Designing a minibinder against NrnA

The target is the bifunctional oligoribonuclease and PAP phosphatase NrnA from Sphingobacteriaceae. Its site is a largely hydrophobic helical surface bordered by loops, where a 64-residue minibinder lays two helices.

Target sequence: MLKSEELKELLAEPKRIVITTHYKPDGDALGSSLGLYFWLTAKGHQVNLIVPSDFPAFLDWLPGLENVQIYTQDIDLHDQQIDAAELIFCLDFNGLARIHEMGEPIRQAKAIKCMIDHHLDPEGFEDYAFWDSSAAATAQLIYRFLVHEMQDPDHISADMATCLYTGIMTDTGSFRFRSTTAEIHRIIGITH

Starting binder: DPITEQMKDVLEILEGIHYLLLKALKKEGSEKNKKNIRAIMRSVMENIDYLREELRKREEEENQ

Computed backbone of the complex, before any changes:
């Protein structure tokens, strides 16, 4: 199992990276994935964000959504991207069944599998894990990963912060927040 | 208390997010983008204020 220091060393040089998240991605899944996408891209990596399915239209406003690729729209291309990847980040899921048809190409890929998740009973496909079941959202874990494990808070952009904030706010779990994703979407939608 | 600890953790993250958005606002040249950043910052600050008040209430209950 890789440690954060070893992963940080791997990420010090440009890599081919895939990011994915669970089938029917929600705001936490997309906020987490786009947040990490922006950070890795800003560091010079070649990043493909590939999700197993379409997602709710109210998330269409998220910064960077145009970079999200849907696996089933070009399976041959996405299998090639997965096979060529040096690292694969698996966000907001703990088992490859959660990504449906993408599961087997990712299992077979030689890439280092990096899981960032908070769900119970991880399957154990990962080579690196940043896991905390006490977190309410994976977007919280992405923030902590970047700040604490990668020690790189100064490269967190406004777009990253927006995506991570959206992910944190869309989880209906532990809190009754005063602002919701719907309110944020209404505010941003007016000014676009 | 696990809920209290989650609130503290989220509050710290939201304070960090607010700081990062403020830095981005100072560097932003586009008025459209500035308006978007300000809108998000208002939402973040509302939830920071909410969590601070909830944590304050929980501290008072523990001291009584």
């Amino acid at each position: 199992m890789l440690k954060s220091e070893e992963l940080k060393e791997l990420l010090a040089e440009p890599k081919r990276i895939v990011i994915t998240t669970h089938y029917k991605p929600d705001g936490d899944a997309l906020g987490s994935s786009l947040g990490l996408y922006f950070w890795l891209t800003a560091k010079g990596h070649q990043v493909n964000l590939i999700v197993p399915s379409d997602f709710p239209a109210f998330l269409d406003w998220l910064p960077g959504l145009e970079n999200v690729q849907i696996y089933t729209q070009d399976i041959d291309l996405h299998d090639q991207q997965i096979d060529a990847a040096e690292l694969i980040f698996c966000l907001d899921f703990n088992g490859l069944a959660r990504i449906h048809e993408m599961g087997e190409p990712i299992r077979q890929a030689k890439a280092i599998k990096c899981m960032i998740d908070h769900h119970l009973d991880p399957e154990g496909f990962e080579d690196y894990a940043f896991w905390d079941s006490s977190a309410a959202a994976t977007a919280q874990l992405i923030y902590r990963f970047l700040v604490h494990e990668m020690q790189d808070p100064d490269h967190i952009s406004a777009d990253m912060a927006t995506c991570l904030y959206t992910g944190i706010m869309t989880d209906t779990g532990s809190f009754r927040f005063r602002s919701t994703t719907a309110e944020i979407h209404r505010i941003i939608g007016i000014t676009h | 208390d696990p809920i209290t600890e989650q609130m503290k953790d989220v509050l710290e993250i939201l304070e960090g997010i607010h700081y990062l958005l403020l830095k981005a606002l100072k560097k932003e040249g586009s008025e459209k983008n500035k308006k978007n950043i300000r809108a998000i910052m208002r939402s973040v600050m509302e939830n920071i204020d909410y969590l601070r008040e909830e944590l304050r209430k929980r501290e008072e209950e523990e001291n009584q």

All structures and binding outcomes here come from computation, not from measurement. Each variant is built on and compared with the running best, initially the starting binder. Substitutions are always in the binder, and the residues they contact are the target's.

1. The first variant pairs p.Gln6Ala with p.Ser43Asn. Gln6 hydrogen-bonds to the backbone of target Ser134 and rests on Phe175, while Ser43 hydrogen-bonds to target Tyr165. Predicted affinity is much lower. Asn43 keeps the Tyr165 bonds, but Ala6 loses its bond and only grazes Phe175, making it the likelier cause.

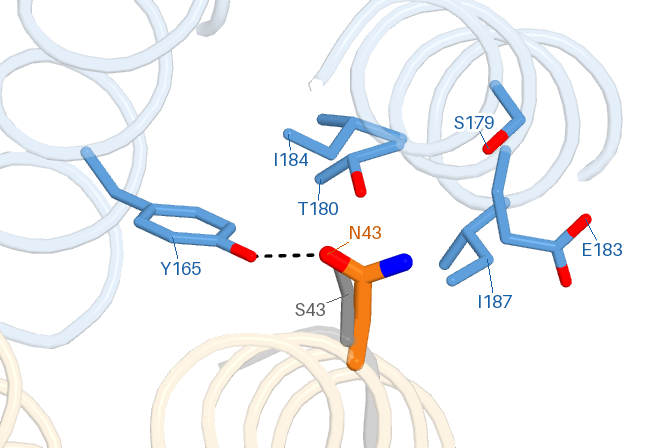
Close-up of p.Ser43Asn near Tyr165, with the old side chain gray, the new one orange and target residues blue. Throughout, dashed lines are the polar contacts of just the one model drawn; only those that persist from model to model count as bonds in the text.

2. Next come p.Ile13Leu, p.Gly16Val and p.Asn47Val. Ile13 lies against target Gln140, Tyr143 and Arg144, and Gly16 skims Tyr143. Asn47 hydrogen-bonds to target Tyr165 and contacts Met169 and Phe177. The variant comes out far behind in the prediction. No reliable binding arrangement emerges, so contacts cannot explain why, although valine lacks asparagine's hydrogen-bonding side chain.

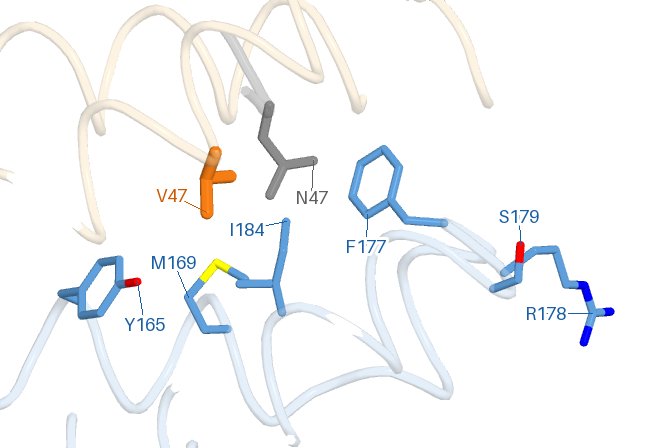
The p.Asn47Val substitution with target Tyr165, Met169 and Phe177.

3. Substitutions p.Ala24Ile and p.Ile37Lys alter residues that both sit against target Ala158. The pair is predicted to be strongly deleterious. Both replacements still touch Ala158, and Ile24 also reaches Ser157. Crowding, or a charge in a nonpolar spot, may be responsible, but the contacts do not settle it.

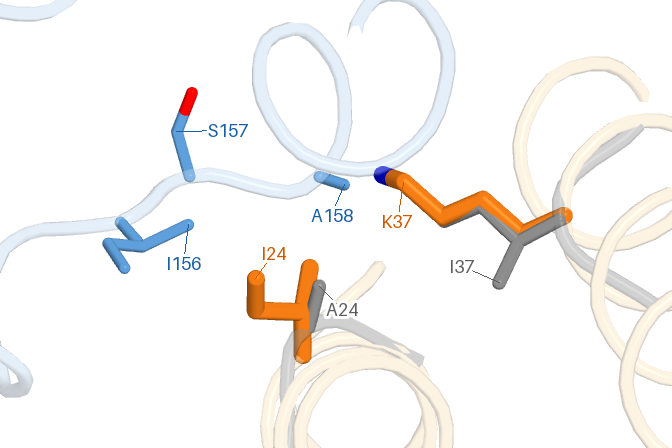
The p.Ala24Ile and p.Ile37Lys substitutions beside target Ile156, Ser157 and Ala158.

4. On the second helix, p.Ala39Trp replaces a residue that brushes target Ile187, and p.Glu46His one with no lasting contact. Predicted affinity is about the same. Trp39 settles on target Ile190 and His46 grazes Glu183. This edge seems to accept bulk without rewarding it, and neither substitution is kept.

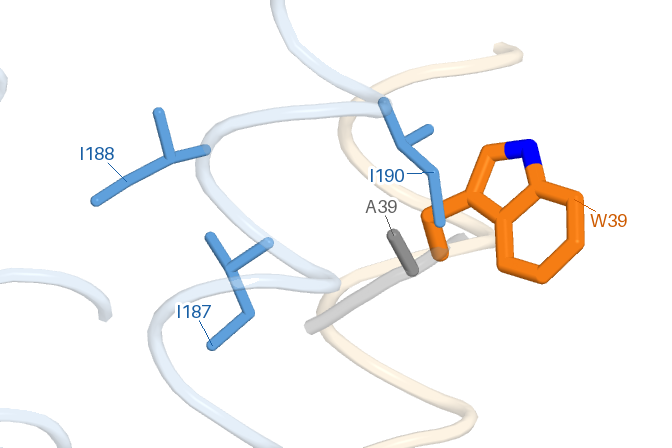
The p.Ala39Trp substitution near target Ile187 and Ile190.

5. This variant combines p.Glu46Tyr with p.Tyr50Arg. Glu46 has no steady partner, whereas Tyr50 rests on target Phe177. Predicted affinity is far lower. Tyr46 just reaches target Arg178, and Arg50 only skims Arg176, Phe177 and Arg178. Trading aromatic packing for a positive charge between arginines is a plausible cause.

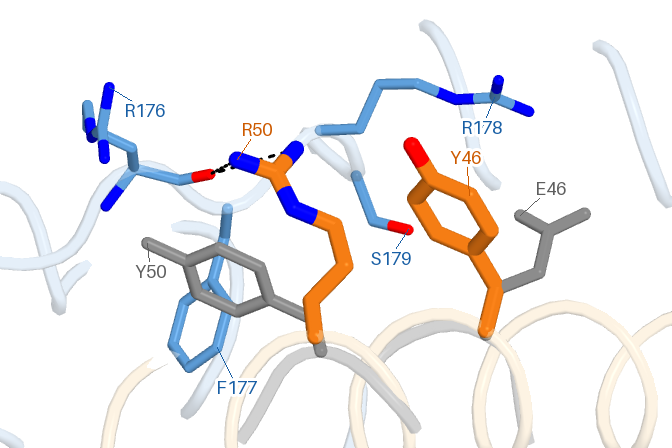
The p.Tyr50Arg and p.Glu46Tyr substitutions beside target Arg176, Phe177 and Arg178.

6. Here p.Ile17Val, p.Asn47Val and p.Tyr50Trp change residues that meet, respectively, target Tyr143 and Tyr165, Tyr165 with Met169 and Phe177, and Phe177. The prediction puts the variant far behind, with no dependable placement on the target. Val47 also appears in variant 2, which makes it a suspect without isolating it.

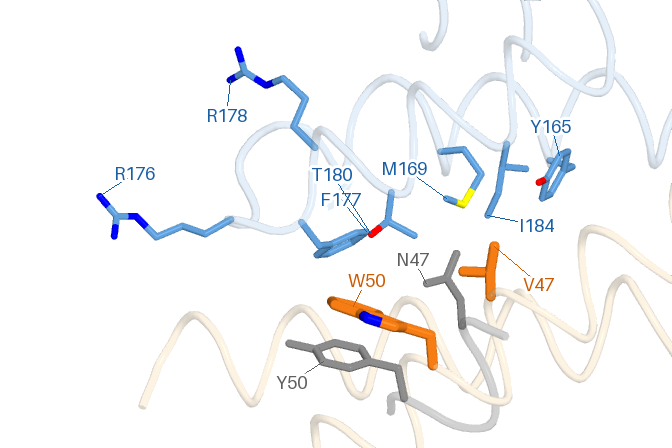
The p.Asn47Val and p.Tyr50Trp substitutions near target Tyr165, Met169 and Phe177.

7. The substitutions are p.Ile17Met, p.Leu20Tyr and p.Val44Asn. Ile17 contacts target Tyr143 and Tyr165, Leu20 contacts Ile156, and Val44 contacts Tyr165. Together they are predicted to be highly deleterious. Yet Met17 adds target Ala161, Tyr20 adds Pro153, and Asn44 makes a backbone hydrogen bond with Tyr165. The contacts do not explain the loss, though burying polar Asn44 could be costly.

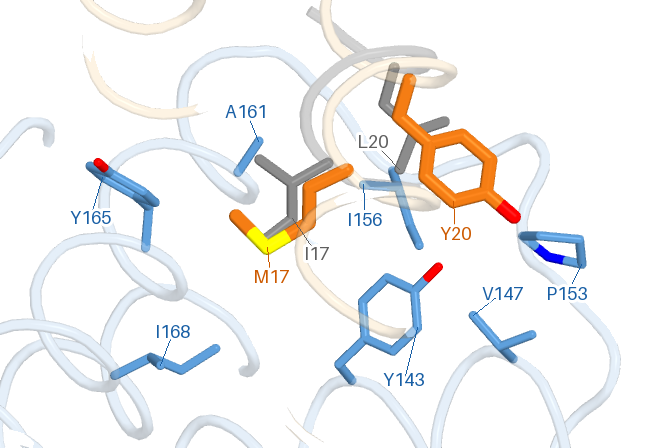
The p.Ile17Met and p.Leu20Tyr substitutions with target Tyr143, Pro153, Ile156 and Tyr165.

8. With p.Met7Tyr and p.Val10Ile, residues lying on target Phe175 grow, while p.Ser43Ile replaces a hydrogen-bond partner of Tyr165. Predicted affinity is much lower, and the model cannot place the binder with confidence. All the replacements are bulkier, so crowding is possible, but there are no contacts to check.

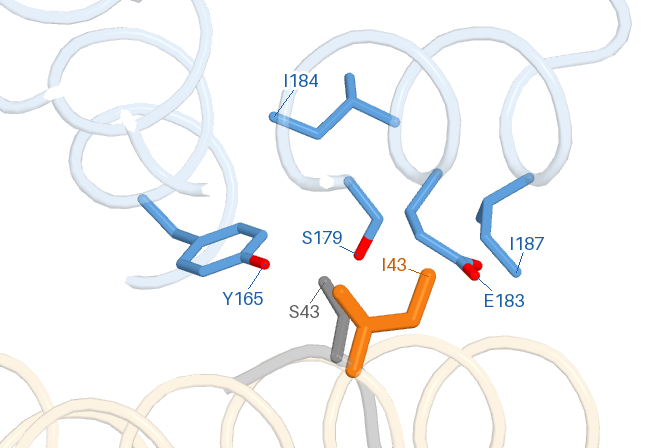
The p.Ser43Ile substitution near target Tyr165, Ile184 and Ile187.

9. Now p.Leu20Phe, p.Leu21Glu and p.Ser43Ala are combined. Leu20 touches target Ile156, Leu21 covers Ala158 and Ala161, and Ser43 bonds to Tyr165. The variant comes out behind in the prediction. Phe20 gains target Tyr143 and Pro153, Glu21 hydrogen-bonds to Thr162, and Ala43 loses the side-chain bond to Tyr165. That loss, or burial of the glutamate's charge, may outweigh the gains.

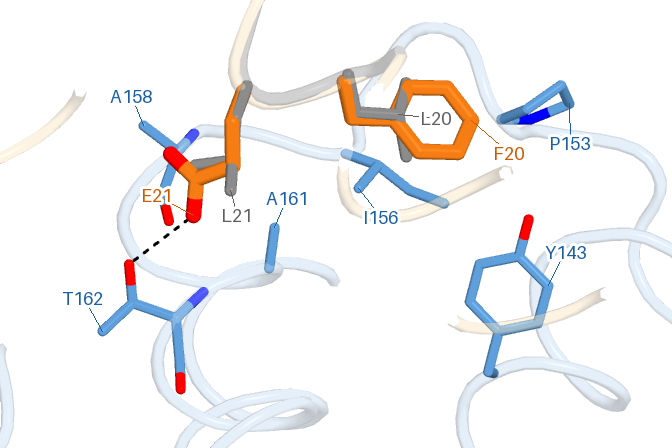
The p.Leu21Glu and p.Leu20Phe substitutions with target Tyr143, Ile156, Ala158 and Thr162.

10. This variant carries p.Pro2His, p.Leu20Tyr and p.Tyr50Phe. Pro2 has no steady contact, Leu20 rests on target Ile156, and Tyr50 on Phe177. Predicted affinity is higher, and all three substitutions enter the running best. Tyr20 spans target Tyr143, Pro153 and Ile156, Phe50 keeps Phe177, and His2 brushes Ser134. Elsewhere, binder Glu12 forms a salt bridge with target Arg144, and binder Leu51 reaches Phe175. The ring at position 20 may fill its hydrophobic patch better, though variants 7 and 9 show that a ring there guarantees no gain.

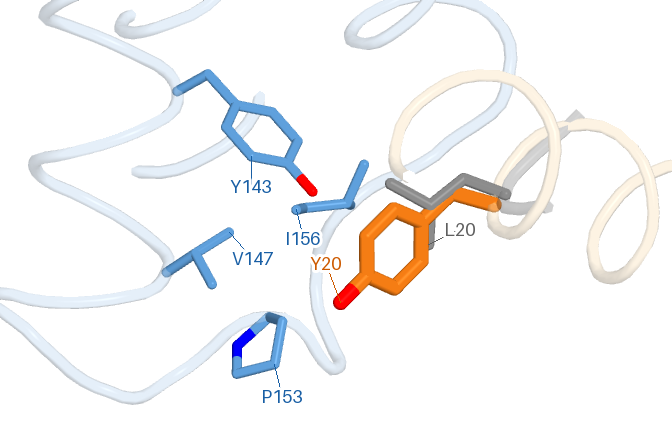
The p.Leu20Tyr substitution with target Tyr143, Pro153 and Ile156.

11. Along the first helix come p.Met7Glu, p.Ile13Ala and p.Gly16Gln. Met7 lies on target Phe175, Ile13 on Gln140, Tyr143 and Arg144, and Gly16 skims Tyr143. The set is predicted to be strongly deleterious. Gln16 gains packing against Tyr143, but Glu7 and Ala13 hardly reach the target, and the salt bridges to Arg144 disappear. Lost hydrophobic packing is the likely reason.

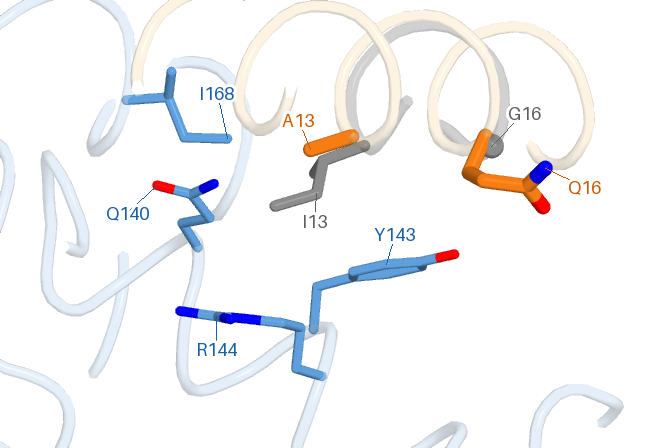
The p.Ile13Ala and p.Gly16Gln substitutions near target Gln140, Tyr143 and Arg144.

12. Substitutions p.Leu21Arg and p.Asn36Ser replace the leucine covering target Ala158 and Ala161 and an asparagine that now only grazes Thr191. The variant falls far behind in the prediction, and no trustworthy complex is obtained. Together with variant 9, this suggests that charge suits position 21 poorly.

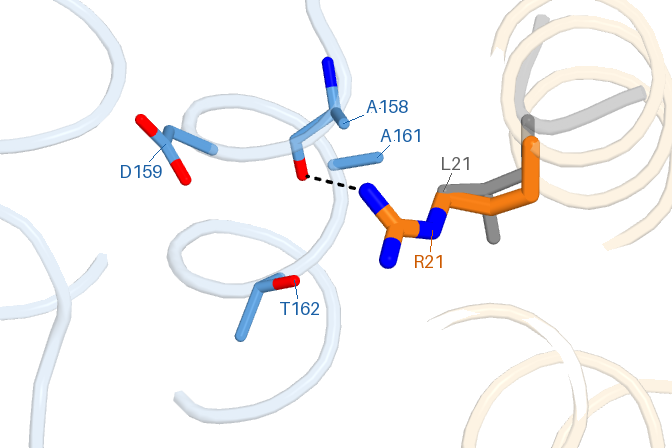
The p.Leu21Arg substitution near target Ala158, Ala161 and Thr162.

13. Next are p.Leu14Phe and p.Asn47Asp. Leu14 contacts target Tyr165 and Phe177, while Asn47 hydrogen-bonds to Tyr165 and touches Phe177. The pair is predicted to be beneficial, and both join the running best. Phe14 lies against target Tyr165 and Ile168. Asp47 keeps the Tyr165 bond, adds one to Ser174 and forms a salt bridge with Arg176. Binder Phe50 and Leu51 lose Phe177, while binder Val10 gains Ile168 and Ile17 gains Leu164. Charge pairing and closer packing could both contribute.

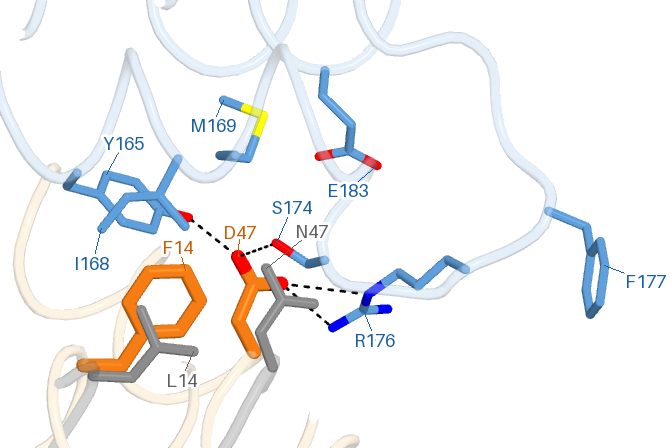
The p.Asn47Asp and p.Leu14Phe substitutions with target Tyr165, Ile168, Ser174 and Arg176.

14. Here p.Ile3Leu changes a residue on target Phe175, and p.Gly16Asp one that skims Tyr143. The prediction is essentially unchanged, so the running best stays. Leu3 keeps Phe175 and Asp16 hydrogen-bonds to Tyr143, but binder Ile17 loses Tyr143 and Leu164. The gains and losses may cancel.

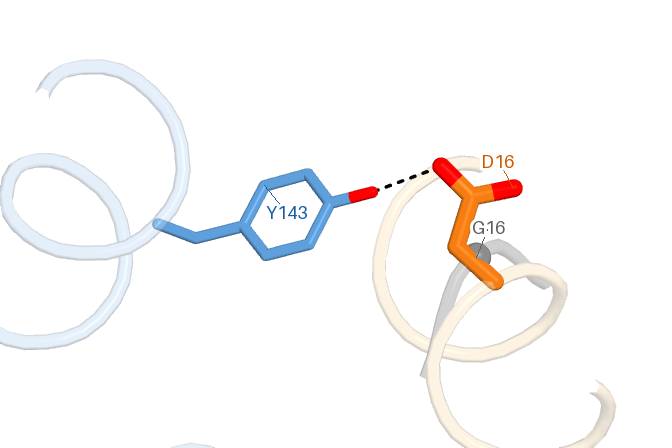
The p.Gly16Asp substitution beside target Tyr143.

15. This variant pairs p.Val10Trp with p.Leu51Lys. Val10 nestles among target Gln140, Ile168 and Phe175, and Leu51 also touches Phe175. Predicted affinity is far lower. Trp10 only brushes Gln140 and Ile168, Lys51 has no steady contact, and binder Gln6 and Met7 lose Phe175 too. The cluster around that ring appears to come apart.

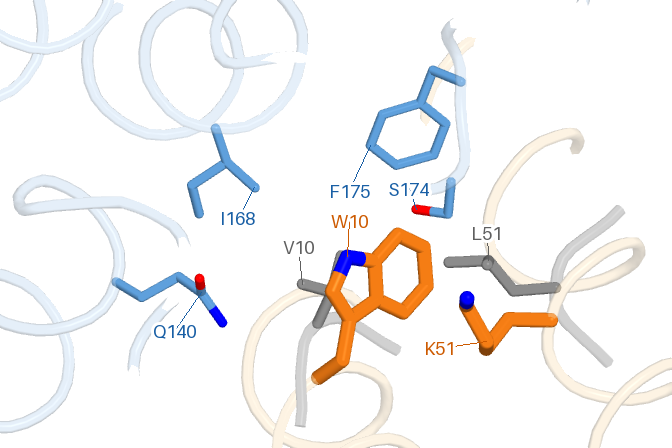
The p.Val10Trp and p.Leu51Lys substitutions near target Gln140, Ile168 and Phe175.

16. The substitutions are p.Ile3Glu, p.Asp9Glu and p.His18Tyr. Ile3 touches target Phe175, Asp9 grazes Gln140 and Arg144, and His18 has no steady partner. They are predicted to be neutral and are not kept. Glu3 retains Phe175 and Tyr18 stays free. The longer Glu9 hydrogen-bonds to Gln140 and forms a salt bridge with Arg144, but such links may add little when exposed to water.

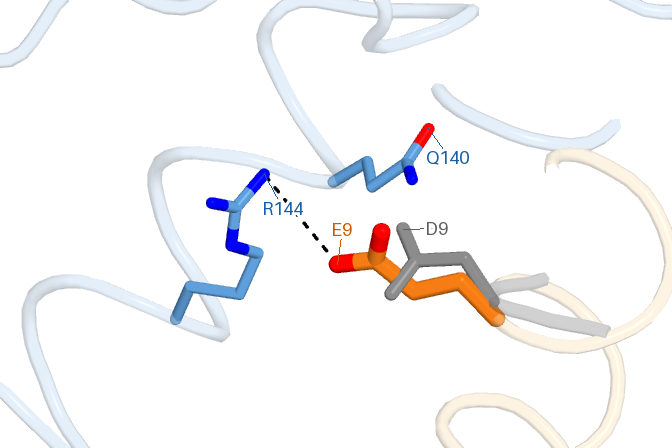
The p.Asp9Glu substitution with target Gln140 and Arg144.

17. With p.Val10His and p.Asp47Met, the variant replaces the valine against target Gln140, Ile168 and Phe175 and the aspartate bonded to Tyr165, Ser174 and Arg176. It comes out far behind in the prediction. His10 retains only Ile168, Met47 lies on Tyr165 and Phe177 without polar bonds, and binder Gln6 loses Ser134 and Phe175. Either substitution could account for the drop.

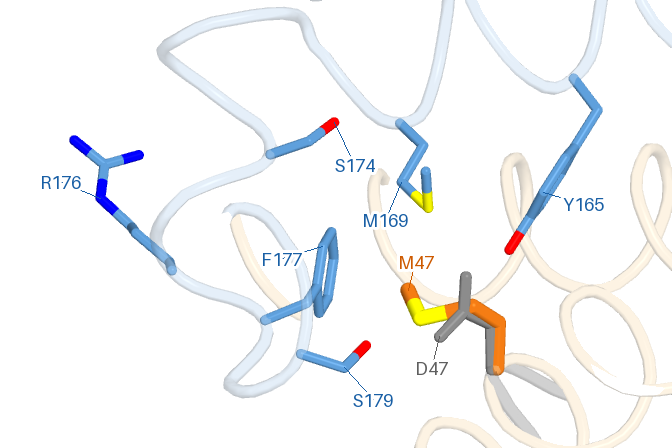
The p.Asp47Met substitution with target Tyr165, Ser174, Arg176 and Phe177.

18. Here p.Asp9Glu accompanies p.Lys26Glu and p.Ile40Val. Asp9 grazes target Gln140 and Arg144, Lys26 has no steady contact, and Ile40 rests on Thr162. Predicted affinity is about level, and none is carried forward. Val40 keeps Thr162, Glu26 stays free, and Glu9 again pairs with Arg144 without evident benefit.

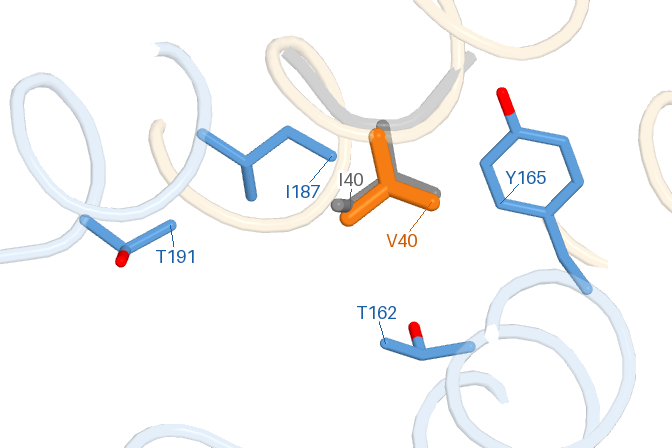
The p.Ile40Val substitution near target Thr162 and Tyr165.

The overall best is variant 13, carrying p.Pro2His, p.Leu14Phe, p.Leu20Tyr, p.Asn47Asp and p.Tyr50Phe. Its predicted affinity is higher than the starting binder's, and its interface is modelled with confidence.

Final binder: DHITEQMKDVLEIFEGIHYYLLKALKKEGSEKNKKNIRAIMRSVMEDIDFLREELRKREEEENQ

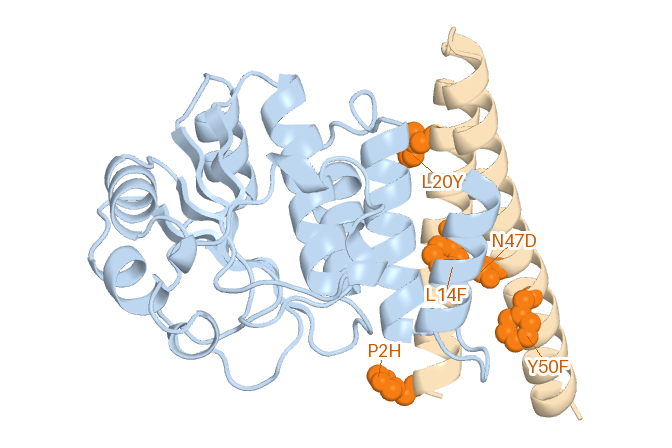
The whole final complex, with the target pale blue, the binder pale orange and side chains that differ from the start as orange spheres.

No substitution was tested alone, so the lessons for individual positions are inferences. The predictions favor a hydrophobic first helix: Met7 and a compact Val10 at target Phe175, Ile13 and Ile17 at Tyr143, Phe14 at Tyr165 and Ile168, Tyr20 over Pro153 and Ile156, and Leu21 on Ala158 and Ala161. On the second helix, they favor nonpolar Val44 against target Tyr165, and Phe50 and Leu51 against Phe175.

They also favor well-placed polar groups: binder Gln6 at the backbone of target Ser134, a small Ser43 at Tyr165, and Asp47 among Tyr165, Ser174 and Arg176. They disfavor charge at binder positions 7, 21, 37, 50 and 51, larger side chains at position 10, and hydrophobic ones at position 47. Extra contacts from positions 9, 16 and 39 bring no predicted gain in the combinations tried.